# Fitting a nanobody to a Prevotella PF13151 family protein

How do you cover a surface that mixes oily side chains with charges and exposed backbone? Burying the oily parts pays, but each polar group that loses its water needs a new partner. This site on a PF13151 family protein from Prevotella poses that problem to a 123-residue nanobody.

Target: MKLYHGTSEEFEIPNIVMCKPMTDFGKGFYLSSEIKLAKEWKKFSPNHHVLIFDIVLSDINTCKLRIKRFNKADKEWAKFIYNNRRGKCKSNRYDLVIGPIADNGIEVLFQELEHGNKTNEEWENLAKKLSSRKFSSIQYCFKTDMALKLLKYETKS

Starting binder: QLQLQESGPGLVKPSETLSLTCTVSGGSVSSSSYDWSWIRQPPGKGLEWIGHIYYSGNTGYNPSLENRVTISVDTSKNQFSLKLSSVTAADTAVYYCARPNLRFNHHDKFDYRGQGTLVTVSS

The two are predicted to dock like this:
Amino acid sequence: MKLYHGTSEEFEIPNIVMCKPMTDFGKGFYLSSEIKLAKEWKKFSPNHHVLIFDIVLSDINTCKLRIKRFNKADKEWAKFIYNNRRGKCKSNRYDLVIGPIADNGIEVLFQELEHGNKTNEEWENLAKKLSSRKFSSIQYCFKTDMALKLLKYETKS
Amino acid sequence: QLQLQESGPGLVKPSETLSLTCTVSGGSVSSSSYDWSWIRQPPGKGLEWIGHIYYSGNTGYNPSLENRVTISVDTSKNQFSLKLSSVTAADTAVYYCARPNLRFNHHDKFDYRGQGTLVTVSS
């Protein structure tokens, strides 16, 4: 299957050590299943392009990697994103994390949650609001060099 | 068109505080949709994310630097700033201010970054 990464940089192998922490799934190299999402970066940068990687689904299923999958944008997915973005996850438990992409405006939603009581209803509401993008996209966060070995650089577009 | 411009001293003495300002034009630091980041590239090395700030004033810092870093925002001037205390020669780098394009917040993404400013730490 094809995975897409929008960037203004030229590379075939990312450096995970230099990746930004405190992101949706924490520090790692992020790829999207939908090229349209990777292309939205073009409207803000004239030198923007999309790196295209190939991955074999059977290799994911047969590898000895520690994989976390969120099958839906539920409260557990929302809690995971919140804890990572607030720096509350101090150790990396996974090689690869897969799940829905969270929407923009995260800081407003996190402040609303923090001013409340963090009830189950408030977490479920956060999950609904974070998942309200018109694109139904899955993000793949490769968190270790071992996980990056699943990726084969194809081209750029 | 969004533009980011770094400003500040190019030479800093060891043990002093490095101080830089990013001026934003064609956009707003008050946007609830983005964080605003500082990154650096030491000579002959890759990019290193320093930290970010939201419009709210909430920050996140690289754990390797967090005890020496302060990032602040001035919405009235449409600026955000970096202070890095107790500098050594290892802090010599080209410093960039940046904004992520969308939700894919990679520090090695320079979609909206300044031209960079070299800061040399030398006695």

Every structure and outcome here comes from computer prediction rather than measurement. Each mutant is built on the running best, initially the starting binder, and compared with it. Substitutions are always in the binder, and numbering is sequential along each chain, with no antibody scheme.

## N58I

Q: In CDR2, N58 lies against target E107 and hydrogen-bonds to it. What does isoleucine do here?

A: It is expected to hurt. I58 still touches E107, but its side chain cannot hydrogen-bond. Binder Y54 and Y55 also lose their bonds to target R85 and Q111. Although binder S56 gains one to Q111, the thinner polar network probably explains the cost.

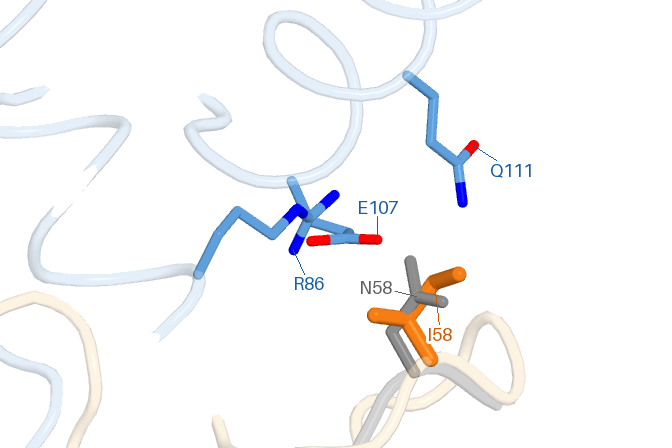
N58I beside target R86, E107 and Q111, with the old side chain gray, the new one orange and target residues blue. Dashes in these pictures mark polar contacts in a single prediction; the text counts only contacts that most of the models share.

## S56D/H106Q

Q: CDR2's S56 hydrogen-bonds to target E107, and CDR3's H106 rests on target Y30. How do aspartate and glutamine fare?

A: The pair is expected to hurt badly, and the binder can no longer be placed reliably. Aspartate may repel E107, but its effect cannot be separated from glutamine's.

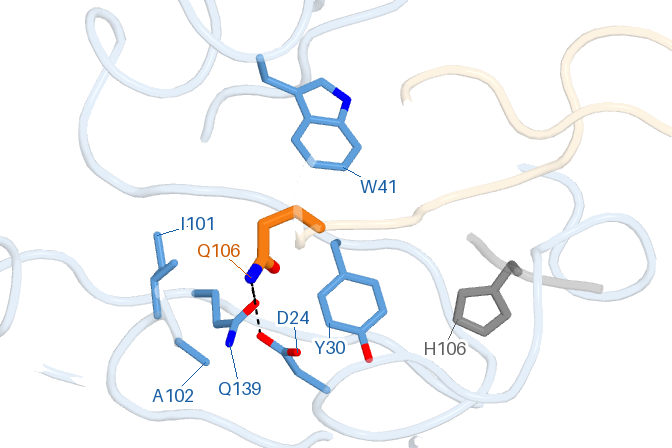
H106Q near target Y30, W41 and I101, with the old binder overlaid on the new pose.

## R99F/R103M/F110W

Q: Within CDR3, R99 grazes target F44, R103 contacts target N104, and F110 has no steady partner. What if all three become different hydrophobic residues?

A: This is expected to hurt greatly. No dependable binding arrangement emerges, so contacts cannot show which substitution is responsible.

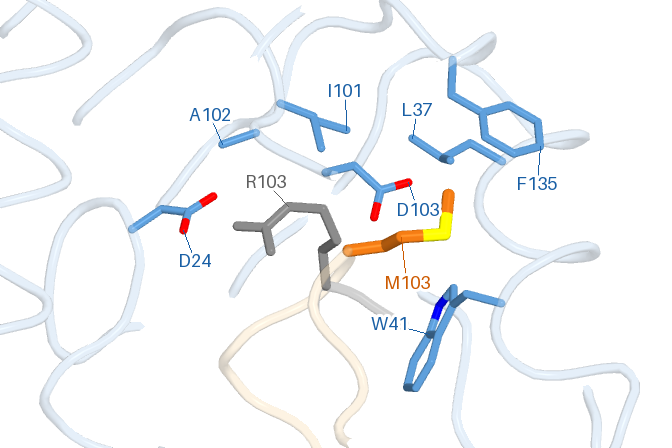
R103M with target D24, W41 and D103.

## L102Y/H106V/F110K

Q: CDR3's L102 sits on target W41 and H106 on target Y30, while F110 lacks a lasting contact. What about tyrosine, valine and lysine?

A: Together they are expected to hurt severely, leaving the binder's position uncertain. Reshaping two contacts with aromatic rings could spoil the fit, as could the added charge.

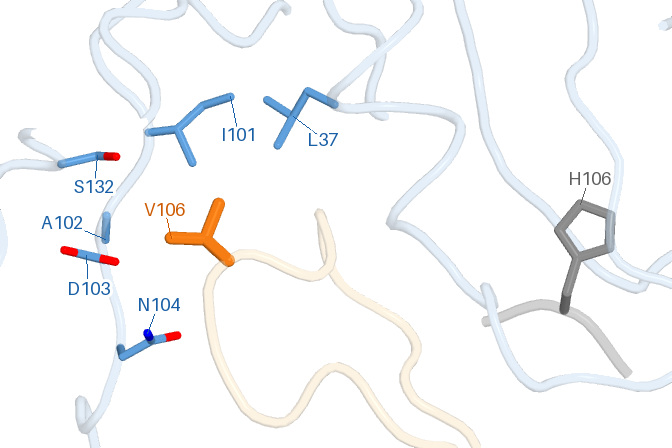
H106V near target L37, I101 and D103, with the old binder superimposed on the new pose.

## F104W

Q: F104 in CDR3 leans on target L37. Does a larger ring matter?

A: Little change is expected, and the starting binder remains the running best. W104 keeps L37 and reaches target W41 and I101, but binder N58 and Y112 lose some packing. The gains and losses may cancel.

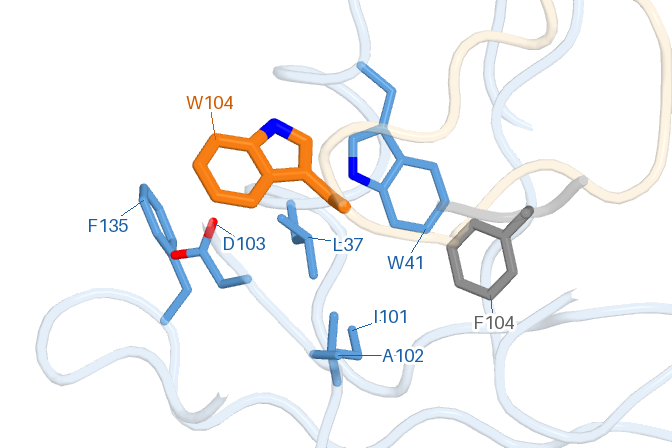
F104W with target L37, W41 and I101, the old binder laid over the new pose.

## R99M/K109Q

Q: Two positive CDR3 residues skim the target, R99 at F44 and K109 at T7 and F11. What happens when both turn neutral?

A: The change is expected to help, and this mutant becomes the running best. M99 has no steady contact, and Q109 only brushes target T7, E9 and F11. Binder Y34 gains target F44, while binder Y55, N58 and H106 lose contacts. Shedding unpaired charge may be useful, but the contacts offer no clear explanation.

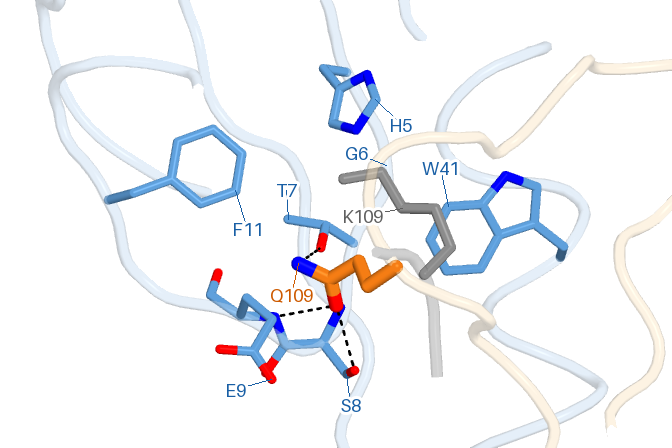
K109Q beside target T7, E9 and F11.

## S32R/N105D/H107N

Q: CDR1's S32 grazes target N104, G105 and V108. In CDR3, N105 and H107 both contact target Y30, and N105 hydrogen-bonds to target R85. What follows from replacing all three?

A: The combination is expected to hurt. R32 settles on V108, and N107 only brushes target K20 and T23. D105 forms a salt bridge with R85 but lies near target D24, so repulsion between the acids may outweigh that gain.

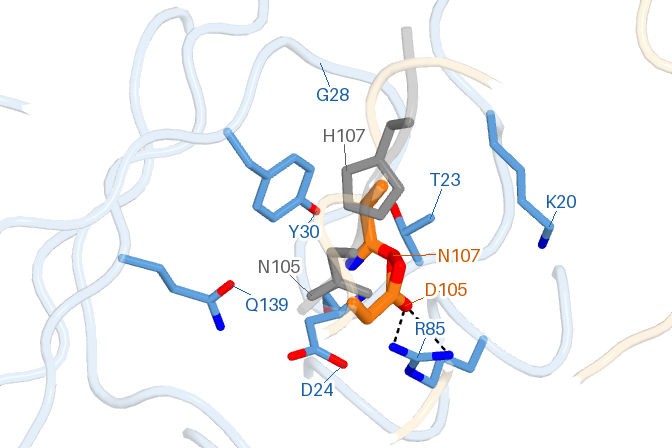
N105D and H107N among target K20, D24, Y30 and R85.

## Y54F/N105H/F110K

Q: Binder Y54 contacts target E107, N105 engages target Y30 and R85, and F110 now lies against target K20. How do phenylalanine, histidine and lysine compare?

A: They are expected to hurt sharply, with no trustworthy placement of the binder. Lysine near K20 might be repelled, though the lost hydroxyl or bulkier histidine could also contribute.

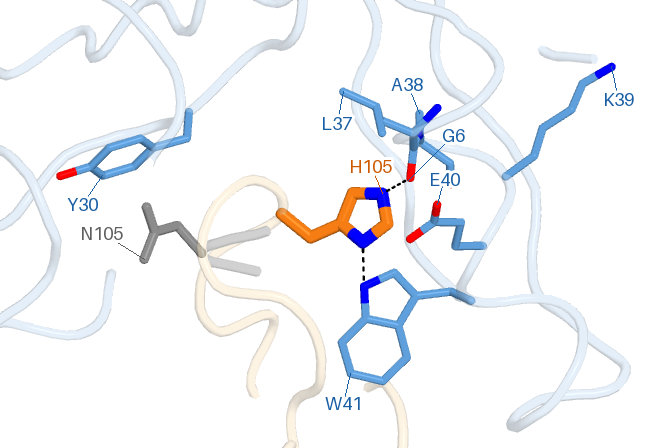
N105H with target Y30, L37 and W41.

## S33G/Y55P

Q: CDR1's S33 just reaches target N104, while CDR2's Y55 covers target E107 and V108. What do glycine and proline bring?

A: These substitutions are expected to hurt. Neither new residue holds a steady target contact. Losing the tyrosine's packing against the helix is a plausible cause, as is an altered loop shape.

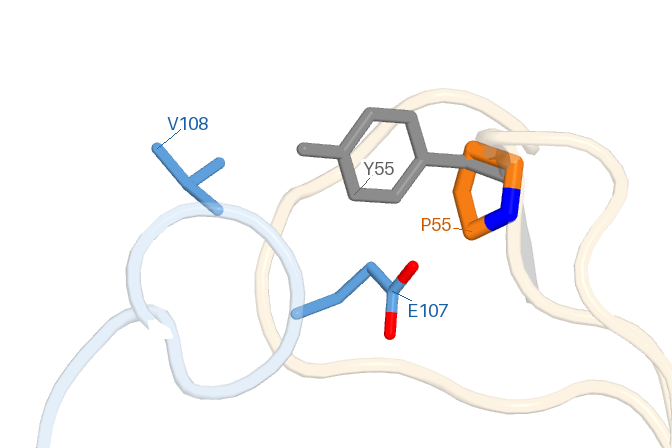
Y55P beside target E107 and V108.

## G60S/L102H/F104D

Q: Binder G60 skims target M22, L102's backbone hydrogen-bonds to target R85, and F104 rests against target L37 and E40. What if all three become more polar?

A: Doing so is expected to hurt heavily, and the model finds no convincing complex. One possible reason is that D104 replaces a hydrophobic ring with an acid near E40.

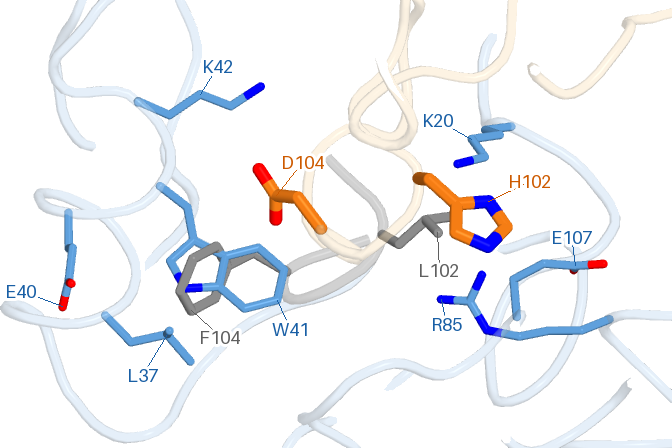
F104D and L102H with target L37, E40, R85 and E107.

## H107N

Q: Binder H107 lies against target Y30. What does asparagine do on its own?

A: It is expected to make little difference and is not carried forward. N107 leaves Y30 and merely grazes target K20, suggesting that this ring contact is dispensable. The earlier S32R/N105D/H107N penalty therefore probably involves the other substitutions.

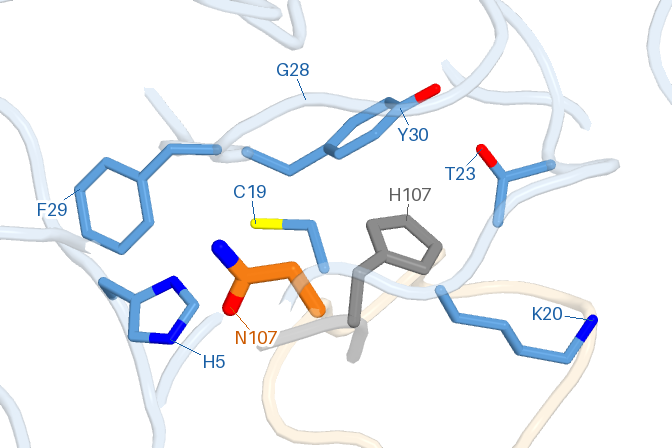
H107N near target K20, T23 and Y30.

## Y54H

Q: CDR2's Y54 presses against target E107. How does a smaller, more polar ring fare?

A: This substitution alone is expected to hurt greatly. The binder has no reliable position, so there are no new contacts to interpret. Tyrosine's size or hydroxyl may help seat CDR2.

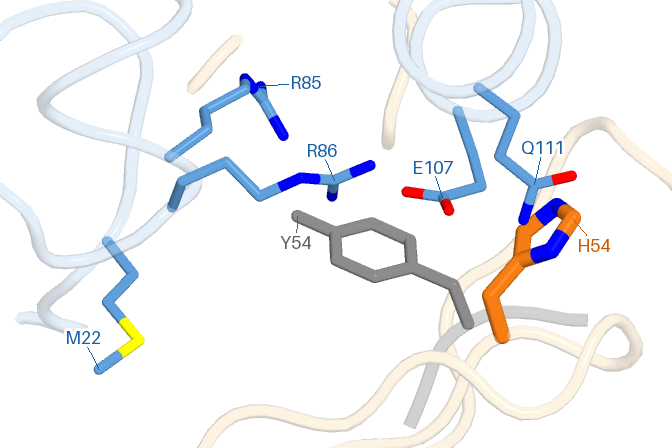
Y54H with target R85, R86 and E107.

## N58I/H107N/Q109P

Q: Binder N58 now only brushes target R86, E107 and Q111. H107 contacts target Y30, and Q109 skims target T7, E9 and F11. What comes of changing them together?

A: The trio is expected to help, giving a new running best with a shifted pose. I58 remains peripheral, while P109 meets target K20. N107 hydrogen-bonds to the backbone of target L37 and nestles against A38 and W41. Binder H106 gains backbone bonds to target H5 and G6 and regains Y30, though some packing is lost elsewhere.

Proline may favor a CDR3 shape that suits these bonds, but it is not tested alone. Since N58I hurts in the starting binder and H107N alone is neutral, context may matter.

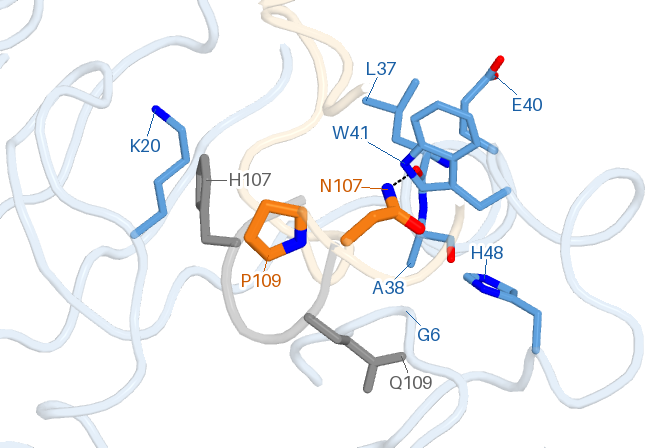
H107N and Q109P with target K20, L37, A38 and W41, the old binder overlaid on the new pose.

## H106Y

Q: Binder H106 now hydrogen-bonds to target H5, G6 and L37, and sits among target Y30, L31, S32 and A38. What does tyrosine change?

A: The expected effect is roughly neutral, so the running best keeps histidine. Y106 retains the H5 and G6 bonds, loses the L37 bond, and trades A38 for target I101. The retained bonds use the binder's backbone, which may explain why another ring is tolerated.

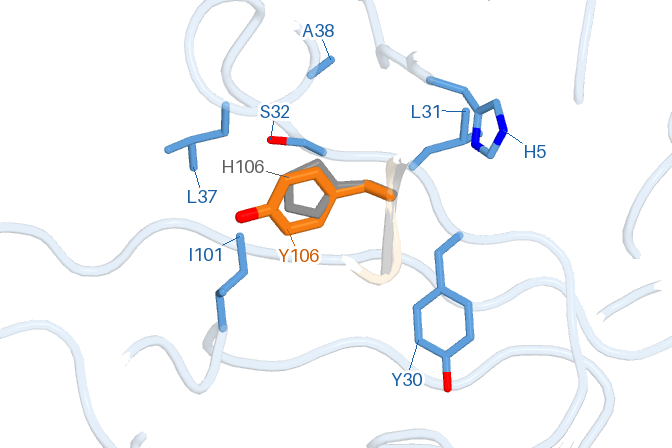
H106Y among target H5, Y30, L37 and I101.

## D108G

Q: CDR3's D108 pairs backbone to backbone with target G6, and both touches and hydrogen-bonds to target T7. What if its side chain goes?

A: Removing it is expected to hurt. G108 keeps no steady contact, and a new salt bridge from binder R113 to target E9 does not compensate. Even the backbone bond disappears, suggesting that glycine loosens this stretch.

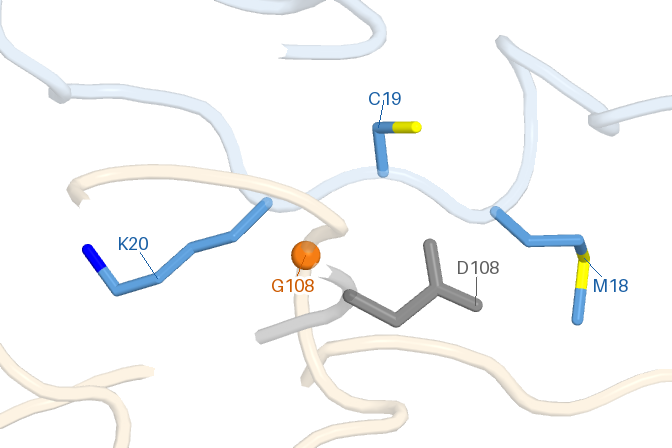
D108G with target M18, C19 and K20, the old binder superimposed on the new pose.

## P100N

Q: P100 in CDR3 rests on target K20. How does a more flexible, polar residue compare?

A: Asparagine is expected to help, and this mutant becomes the running best. N100 only grazes target K20 and W41, but binder H52 regains packing against K20 and binder N105 gains it against target D24. Releasing proline's backbone constraint may let these residues settle.

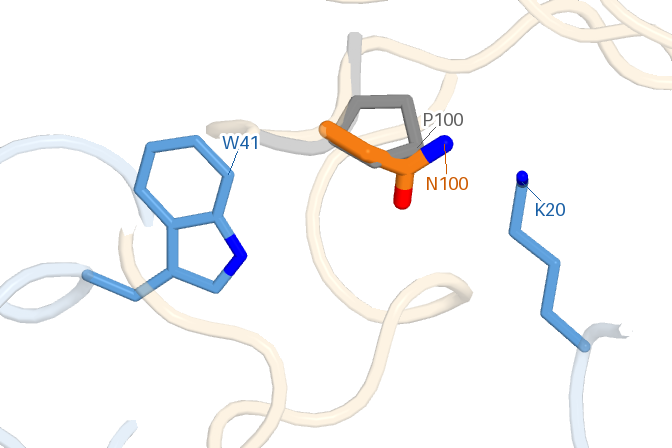
P100N beside target K20 and W41.

## The overall best: N58I/R99M/P100N/H107N/K109P

Together, these substitutions are expected to help greatly relative to the starting binder, and the interface is predicted with confidence.

Final binder: QLQLQESGPGLVKPSETLSLTCTVSGGSVSSSSYDWSWIRQPPGKGLEWIGHIYYSGITGYNPSLENRVTISVDTSKNQFSLKLSSVTAADTAVYYCAMNNLRFNHNDPFDYRGQGTLVTVSS

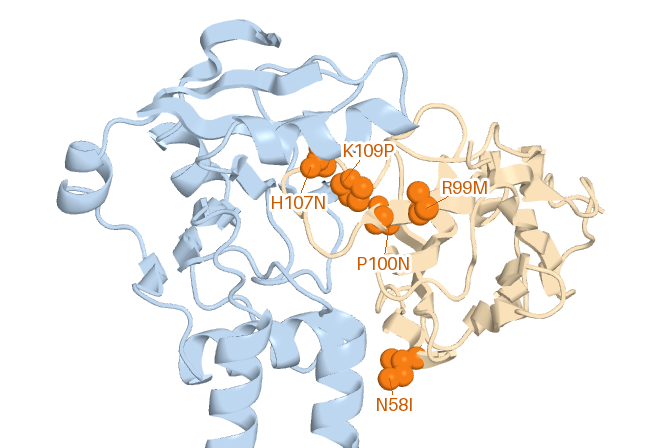
The whole final complex, with the target pale blue, the binder pale orange and side chains that differ from the start as orange spheres.

## What this target wants

The predictions favor a CDR3 that satisfies the target's polar groups, including its backbone. Neutral N105 hydrogen-bonds to target D24, R85 and Q139, bridging opposite charges. A ring at binder position 106, histidine or tyrosine, fits beside target Y30 and L37. The short polar residues N107, D108 and D111 bond to the target backbone at L37, G6 and S8, respectively.

Around that core, the favored design covers target W41 and F44 with the hydrophobic surfaces of binder Y34, M99 and Y112. Target K20 receives a salt bridge from binder D35 and packing from W49, H52 and P109, while binder R103 pairs with target D103. In CDR2, Y54 and Y55 lie against target E107. At binder position 100, asparagine is preferred to proline despite making less direct contact.

The clearest substitutions to avoid are Y54H and D108G, each predicted to hurt alone. More tentatively, because they come only in combinations, the predictions disfavor proline at binder position 55, acids at 56, 104 or 105 near the target's own acids, and replacement of binder L102 or F110.